# Side-chain chemistry at an antibody interface with an AraC/XylS-type domain

A site that mixes exposed hydrocarbon with charged and polar groups poses a chemical problem: a binder must cover the nonpolar surface while supplying partners for the polar groups it takes away from water. Here, helices bearing leucine, isoleucine and phenylalanine adjoin a loop bearing arginine and threonine. The target is an HTH AraC/XylS-type domain-containing protein from a Balneolaceae bacterium, possibly just one domain of it, and the binder is an antibody Fv. All structures and outcomes are computed predictions, untested by experiment.

Target sequence: MHTSYNNSKQFLAKYKEEVRDAIPNELPKEVNCFLDFVLENLFDDSLSVAEALQRCNIKSKNFSSRFSLYAGATPKQFILEHRTNAAQHLLLESRLTIAQIRILTGFSSHSAFSKAFKNSTGG

Starting design: VH: EVQLVESGGGLVQPDGSLRLSCAVSGYTSDDIYIINWIRQAPGKGLEWVASVLGVNLAAYNPSVKGRITISRDDSKNTFYLQMNSLRAEDTAVYYCAREDIIGDSRAFLVWGQGTLVTVSS VL: DIQLTQSPSSLSASVGDRVTITCRASQSIINYDLNRLNWYQQKPGKAPKLLIYAASSLQSGVPSRFSGSGSGTDFTLTISSLQPEDFATYYCQQDFSTPLTFGQGTKVEIK

Modelled complex:
């Protein structure tokens, strides 16, 4: 097992813990369920907002706004922004291959990764 | 195509400060790239100084020990290297270089002409 | 930190000669089958120019007389038939881990 690869997996695990710690512990039941599910699966390319909503029995029409009050972004933005931020750190610090970084951070394709990365870097 | 032009070099006294600029011009694709600063002391080899990705994400050579900050102008394709507490060993030509991703590989593909910083009392 | 040691530090050669420069890394710099080593050419007063990336891949626009080889810790840049424009200093560079590092350089001079 490559040492840089293992260090990157540890970074990603710590990343999820740090994101969770930055959000208040006293959350509405639906927000807490959604957040925990999303963070558990943050770097899994099969994660979808629809699945998380269904899993948590969320019927609220304004859930995106309510989630944003606590998480700082809409559900879709939250996932994309955190995957992109984690990928940027790995790109600068891990020196893993681009394919490895994409897979580790949950992007389903090279084009999805490239598009998200361009939007985030402002370049 | 893509061009990088450094500026801001000159003579500065020890413990002084200097801000270098790297202006990026020409055709810029939407491809991912990282701006790096590499320096070369007179008659010596090349030393990596810092990398920047996006506006706020940077990595630094430990040898510059918190004396150097890299940044980008949000509204321009200009990157800055702020150098503080300058020492004689910081005397060098400073290059900015664009690190391109080529498949799974990375390399410094495009370099500026360099700007000379001389730290002398 | 990964040290890159080039050999020789300098050499004198004639036009037409075959030139070989080595670069040894203080540790393996391979990710699976990707060797994280690049070669640059630098002429006096000019910025470096990329020649070879990933140990053996020739950069676009670089003459085919340049080639790179090696794996793991030991790498070689070869100039099959030295031309007048090839008198320069050559640097290897690793991108396997930060800090990014360069070899000390090899100066190729006219005999």

The prefixes H: and L: mark the antibody's heavy and light chains, each numbered sequentially. Residues without a prefix belong to the target.

## 1. H:R106->L and L:Y32->S

Together, H:R106->L in CDR-H3 and L:Y32->S in CDR-L1 give a better predicted binder. The arginine hydrogen-bonds to the L91 backbone but puts its positive charge near R95. Leucine keeps the nonpolar contact with L91 without that charge, which may relieve repulsion. Serine gives up the tyrosine's packing and hydrogen bond with Q100, while L:N31 gains a bond to Q100 and L:R36 gains one to the L96 backbone. Both substitutions enter the running best, their separate effects unknown.

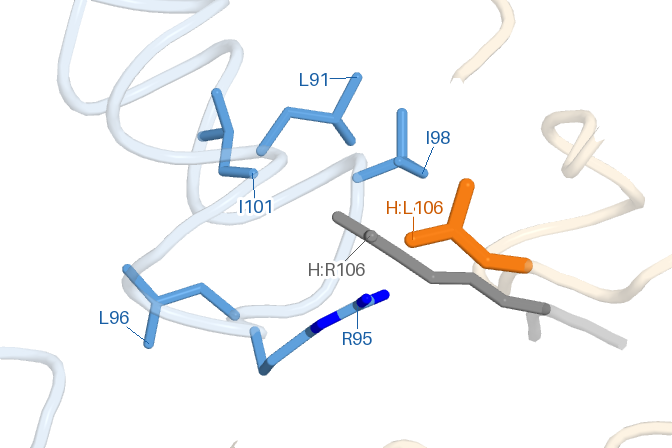
H:R106->L near L91, R95 and I98, with the old side chain gray, the new one orange and target residues blue. In every panel, a dashed line is a polar contact in that particular model; the text goes by what most predictions agree on, which may be fewer bonds.

## 2. L:F96->L

The calculation disfavors L:F96->L in CDR-L3. Phenylalanine only grazes S94 and R95, and leucine grazes R95. The cost may be indirect, since the salt bridge from H:D30 to K118 and the bond from L:R36 to the L96 backbone both disappear.

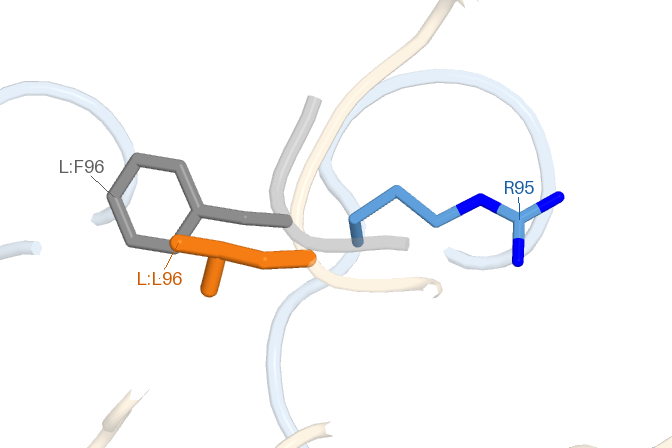
L:F96->L beside R95.

## 3. L:N31->T and L:R36->Y

Combining L:N31->T and L:R36->Y in CDR-L1 gives a far poorer predicted binder, with no reliable placement on the target. The original asparagine bonds to Q100, and the arginine to the R95 and L96 backbone. Shorter threonine and rigid tyrosine may be unable to reproduce these bonds, though either could be responsible.

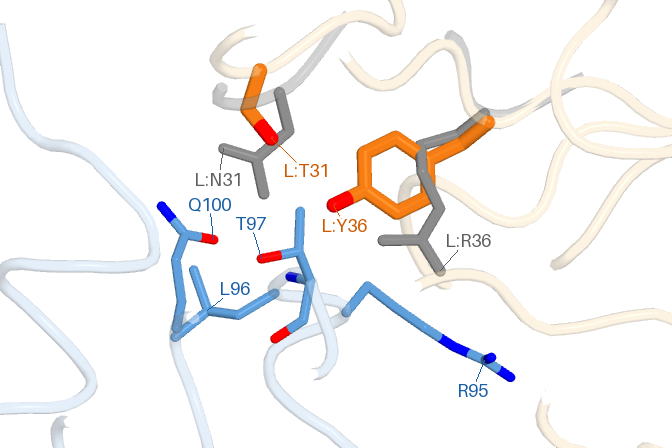
L:N31->T and L:R36->Y laid onto the earlier pose, near R95, L96 and Q100.

## 4. H:D104->W and L:R36->F

H:D104->W in CDR-H3, paired with L:R36->F, is expected to hurt greatly. The aspartate rests against T97 and hydrogen-bonds to the backbone of I98 and A99. Both substitutions put aromatic bulk in place of a charged backbone partner, which plausibly explains why no dependable complex emerges.

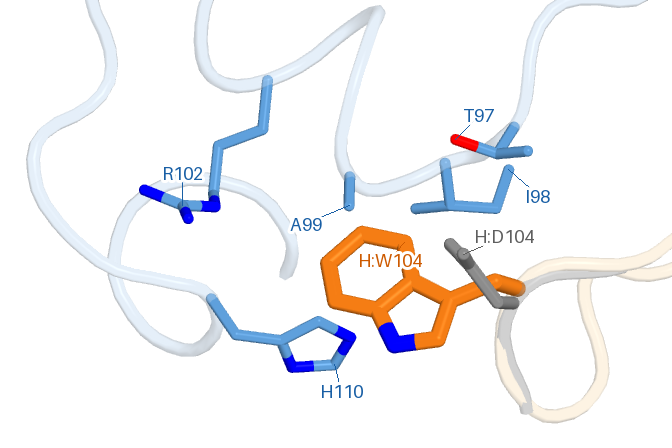
H:D104->W laid onto the earlier pose, near T97, I98 and A99.

## 5. H:L57->I and H:E99->G

With H:L57->I in CDR-H2 and H:E99->G in CDR-H3, the design is strongly disfavored by the calculation, and its binding position becomes uncertain. The leucine lies against Q88, H89 and L92, where isoleucine's different branching might fit less well. Glycine removes the glutamate's salt bridge with R95 and may loosen the loop. The two effects cannot be separated.

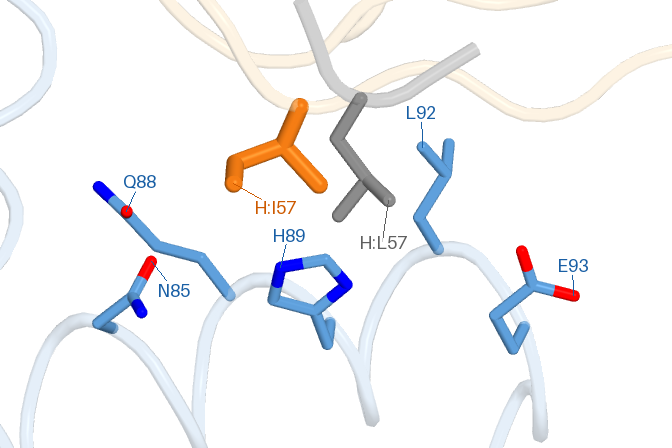
H:L57->I beside Q88, H89 and L92.

## 6. H:D104->M

On its own, H:D104->M makes a poorer predicted binder. Methionine merely brushes T97 and I98, losing the aspartate's backbone bonds. L:R36 also loses its bond to L96, although L:S32 gains one to Q100. A carboxylate accepts hydrogen bonds from backbone amides far better than a thioether does, so this position appears to need polarity.

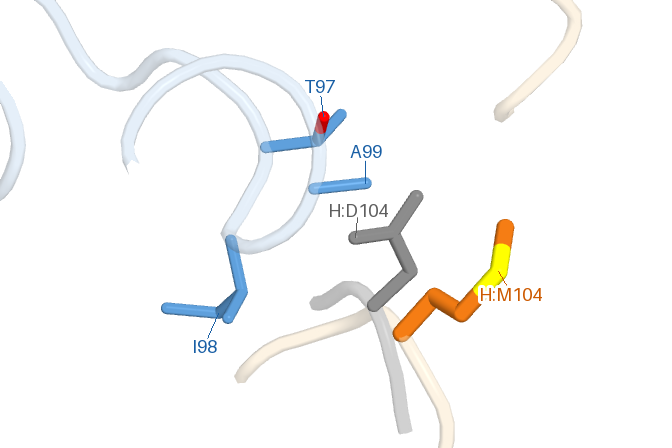
H:D104->M near T97, I98 and A99.

## 7. L:F96->L and L:T98->N

The calculation favors L:F96->L combined with L:T98->N, both in CDR-L3. Leucine remains peripheral, but asparagine bonds to the L92 backbone, which threonine hardly reaches. H:D104 gains a bond to T97, while L:R36 loses its bond to L96. Since the leucine alone is disfavored, the asparagine appears to make the difference in this setting. Both substitutions join the running best.

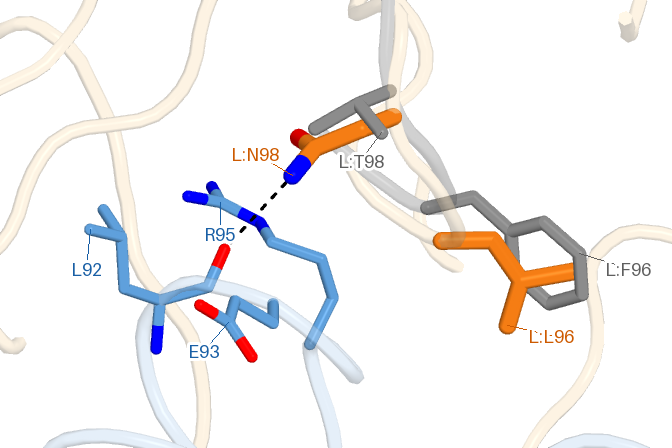
L:T98->N and L:F96->L, with L92, E93 and R95.

## 8. H:I32->L and L:N31->H

A much poorer predicted binder results from H:I32->L in CDR-H1 together with L:N31->H. Leucine keeps the isoleucine's contact with F117 but trades F113 for L91, and H:L53 loses contact with L92. Histidine preserves the bond to Q100 and adds contacts with H2 and L96. Disturbed hydrophobic packing may outweigh these additions, but the contacts do not clearly explain so large a decline.

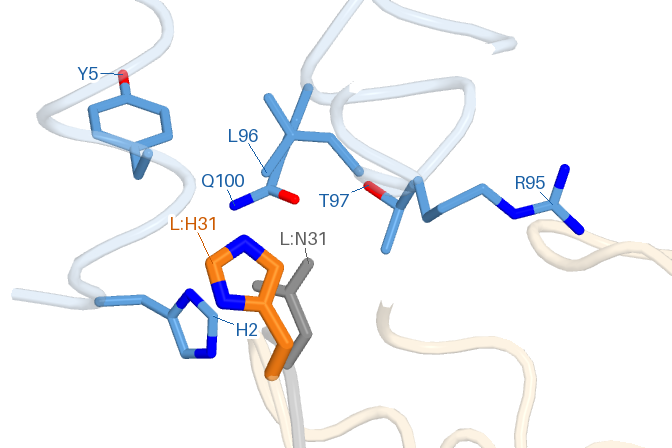
L:N31->H near H2, L96 and Q100.

## 9. H:E99->R and H:I101->N

The CDR-H3 pair H:E99->R and H:I101->N is expected to hurt. Arginine bonds to S94 but forfeits the salt bridge with R95, and L:R36 and L:L100 also lose their contacts with R95. Asparagine still touches I98, now offering a polar amide to a hydrocarbon side chain. Either mismatch could account for the result.

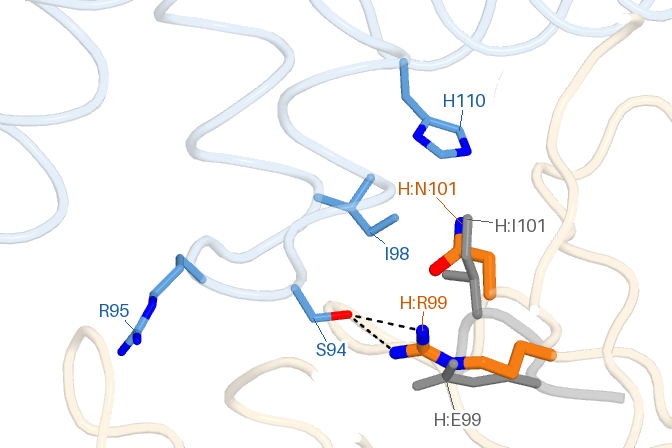
H:I101->N and H:E99->R, with S94, R95 and I98.

## 10. H:I35->M

H:I35->M in CDR-H1 yields a better predicted binder and is carried into the running best. Neither residue makes lasting contact with the target, so the contacts offer no explanation. Flexible methionine might alter packing within the antibody, next to H:I34, which meets L91 and L92.

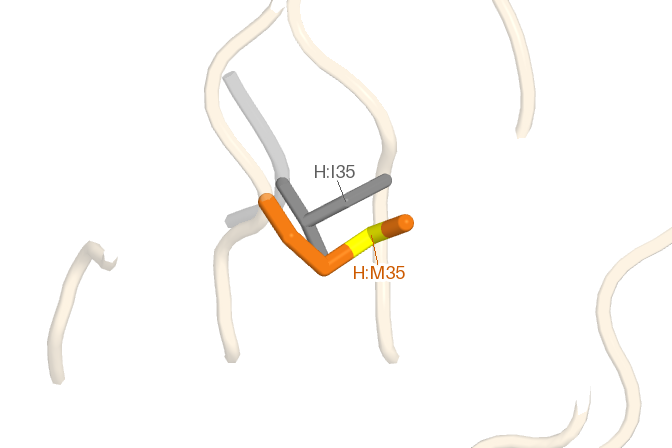
H:I35->M, with no target residue close enough to be drawn.

## 11. H:G54->D and L:L96->K

Introducing H:G54->D in CDR-H2 and L:L96->K is disfavored by the calculation. Neither new charge finds a salt-bridge partner: aspartate skims Q88, much as glycine does, and lysine sits at the edge of S94 and positive R95. H:L53 loses contact with L91, while H:I32 gains it. Unpaired charge is a possible cause.

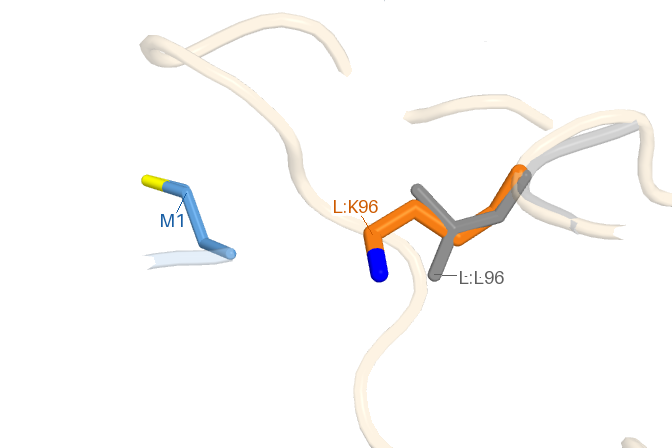
L:L96->K, with M1 of the target.

## 12. H:D104->L and L:N31->Y

H:D104->L with L:N31->Y is expected to hurt severely, and no trustworthy binding arrangement is found. Leucine cannot make the aspartate's hydrogen bonds to T97, I98 and A99, consistent with the methionine trial. Tyrosine may also be too large for the asparagine's place beside Q100.

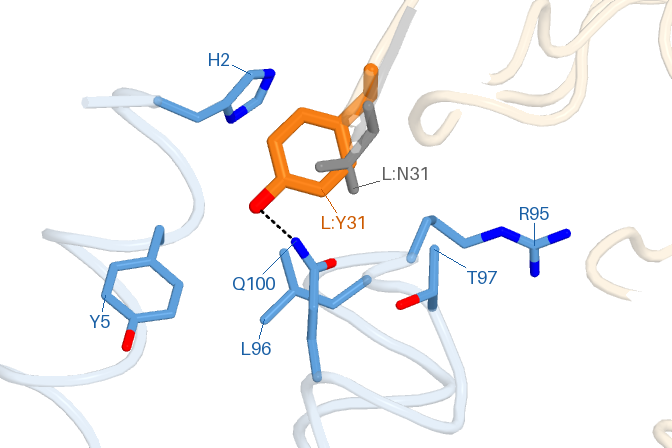
L:N31->Y near L96, T97 and Q100.

## 13. H:D30->A

H:D30->A in CDR-H1 leaves predicted binding about the same. The aspartate's contact with K118 disappears, suggesting that this interaction contributes little. The running best retains aspartate.

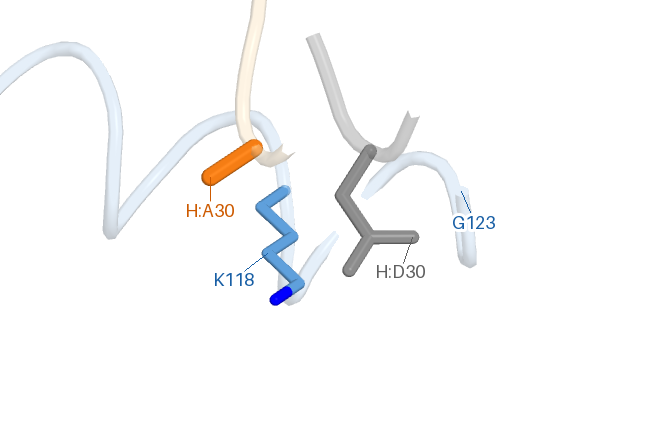
H:D30->A near K118 and G123.

## 14. H:F108->L and L:N98->T

The calculation is essentially indifferent to H:F108->L in CDR-H3 combined with the reversion L:N98->T, and neither is kept. Neither residue at H:108 holds a contact with the target. Threonine loses the asparagine's bonds to R95 and the L92 backbone, and L:R36 comes close to the like charge of R95. Those bonds may be dispensable in this background, or the heavy-chain substitution may compensate.

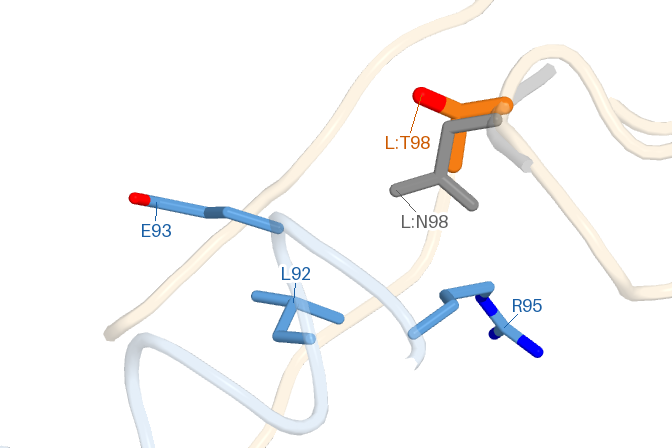
L:N98->T beside L92, E93 and R95.

## 15. L:L34->F and L:S97->I

L:L34->F in CDR-L1 and L:S97->I in CDR-L3 together make a poorer predicted binder. Phenylalanine, like leucine, only brushes T97, and isoleucine loses the serine's faint contact with R95. The added bulk covers little of the target, but these small shifts do not explain the decline.

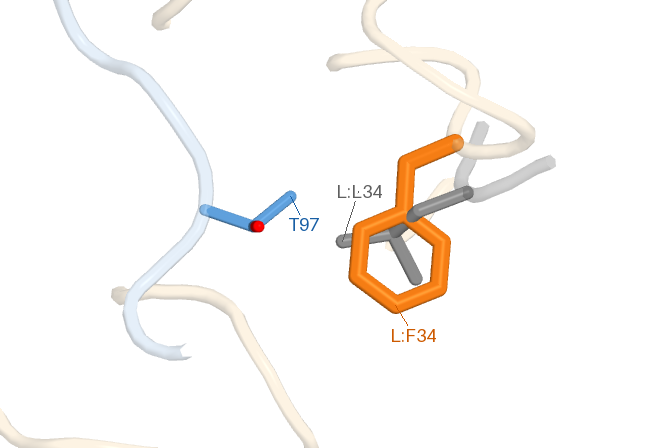
L:L34->F beside T97.

## The resulting design and what the site asks for

The best design overall comes from trial 10 and carries H:I35->M, H:R106->L, L:Y32->S, L:F96->L and L:T98->N. It is a far better predicted binder than the start, although its modelled interface is only moderately certain.

Final design: VH: EVQLVESGGGLVQPDGSLRLSCAVSGYTSDDIYIMNWIRQAPGKGLEWVASVLGVNLAAYNPSVKGRITISRDDSKNTFYLQMNSLRAEDTAVYYCAREDIIGDSLAFLVWGQGTLVTVSS VL: DIQLTQSPSSLSASVGDRVTITCRASQSIINSDLNRLNWYQQKPGKAPKLLIYAASSLQSGVPSRFSGSGSGTDFTLTISSLQPEDFATYYCQQDLSNPLTFGQGTKVEIK

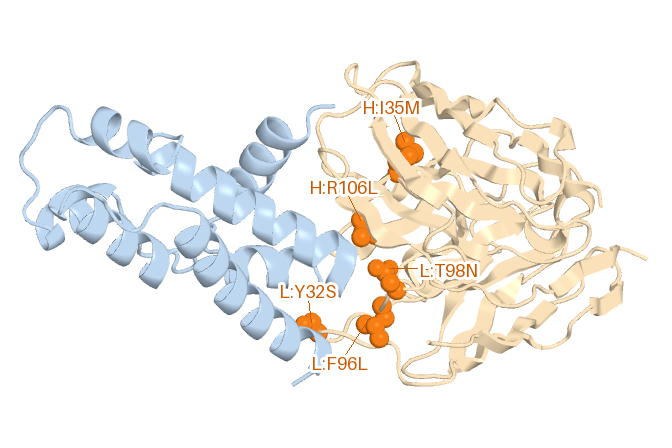
The final complex, with the target pale blue, the binder pale orange and side chains that differ from the start as orange spheres.

The predictions favor aliphatic side chains over the helices: H:I34, H:L53, H:L57 and H:L106 around L91 and L92, H:I32 against F113 and F117, and H:I101 against I98. Even conservative swaps at H:32 and H:57 belong to strongly disfavored pairs.

Around the loop, they favor well-placed polar groups. The clearest case is H:D104, whose carboxylate meets T97 and the backbone of I98 and A99. The favored arrangement also has H:E99 paired with R95, L:R36 bonded to the R95 backbone, and small polar L:N31 and L:S32 at Q100, although these positions are varied only in pairs. L:N98 helps in one setting without appearing essential, H:D30 seems dispensable, and methionine is preferred to isoleucine at the noncontacting H:35.

The calculations argue against hydrophobic residues at H:104 and, less directly, against aromatic rings at L:31 or L:36, new positive charge near R95, and peripheral bulk that adds no useful contact.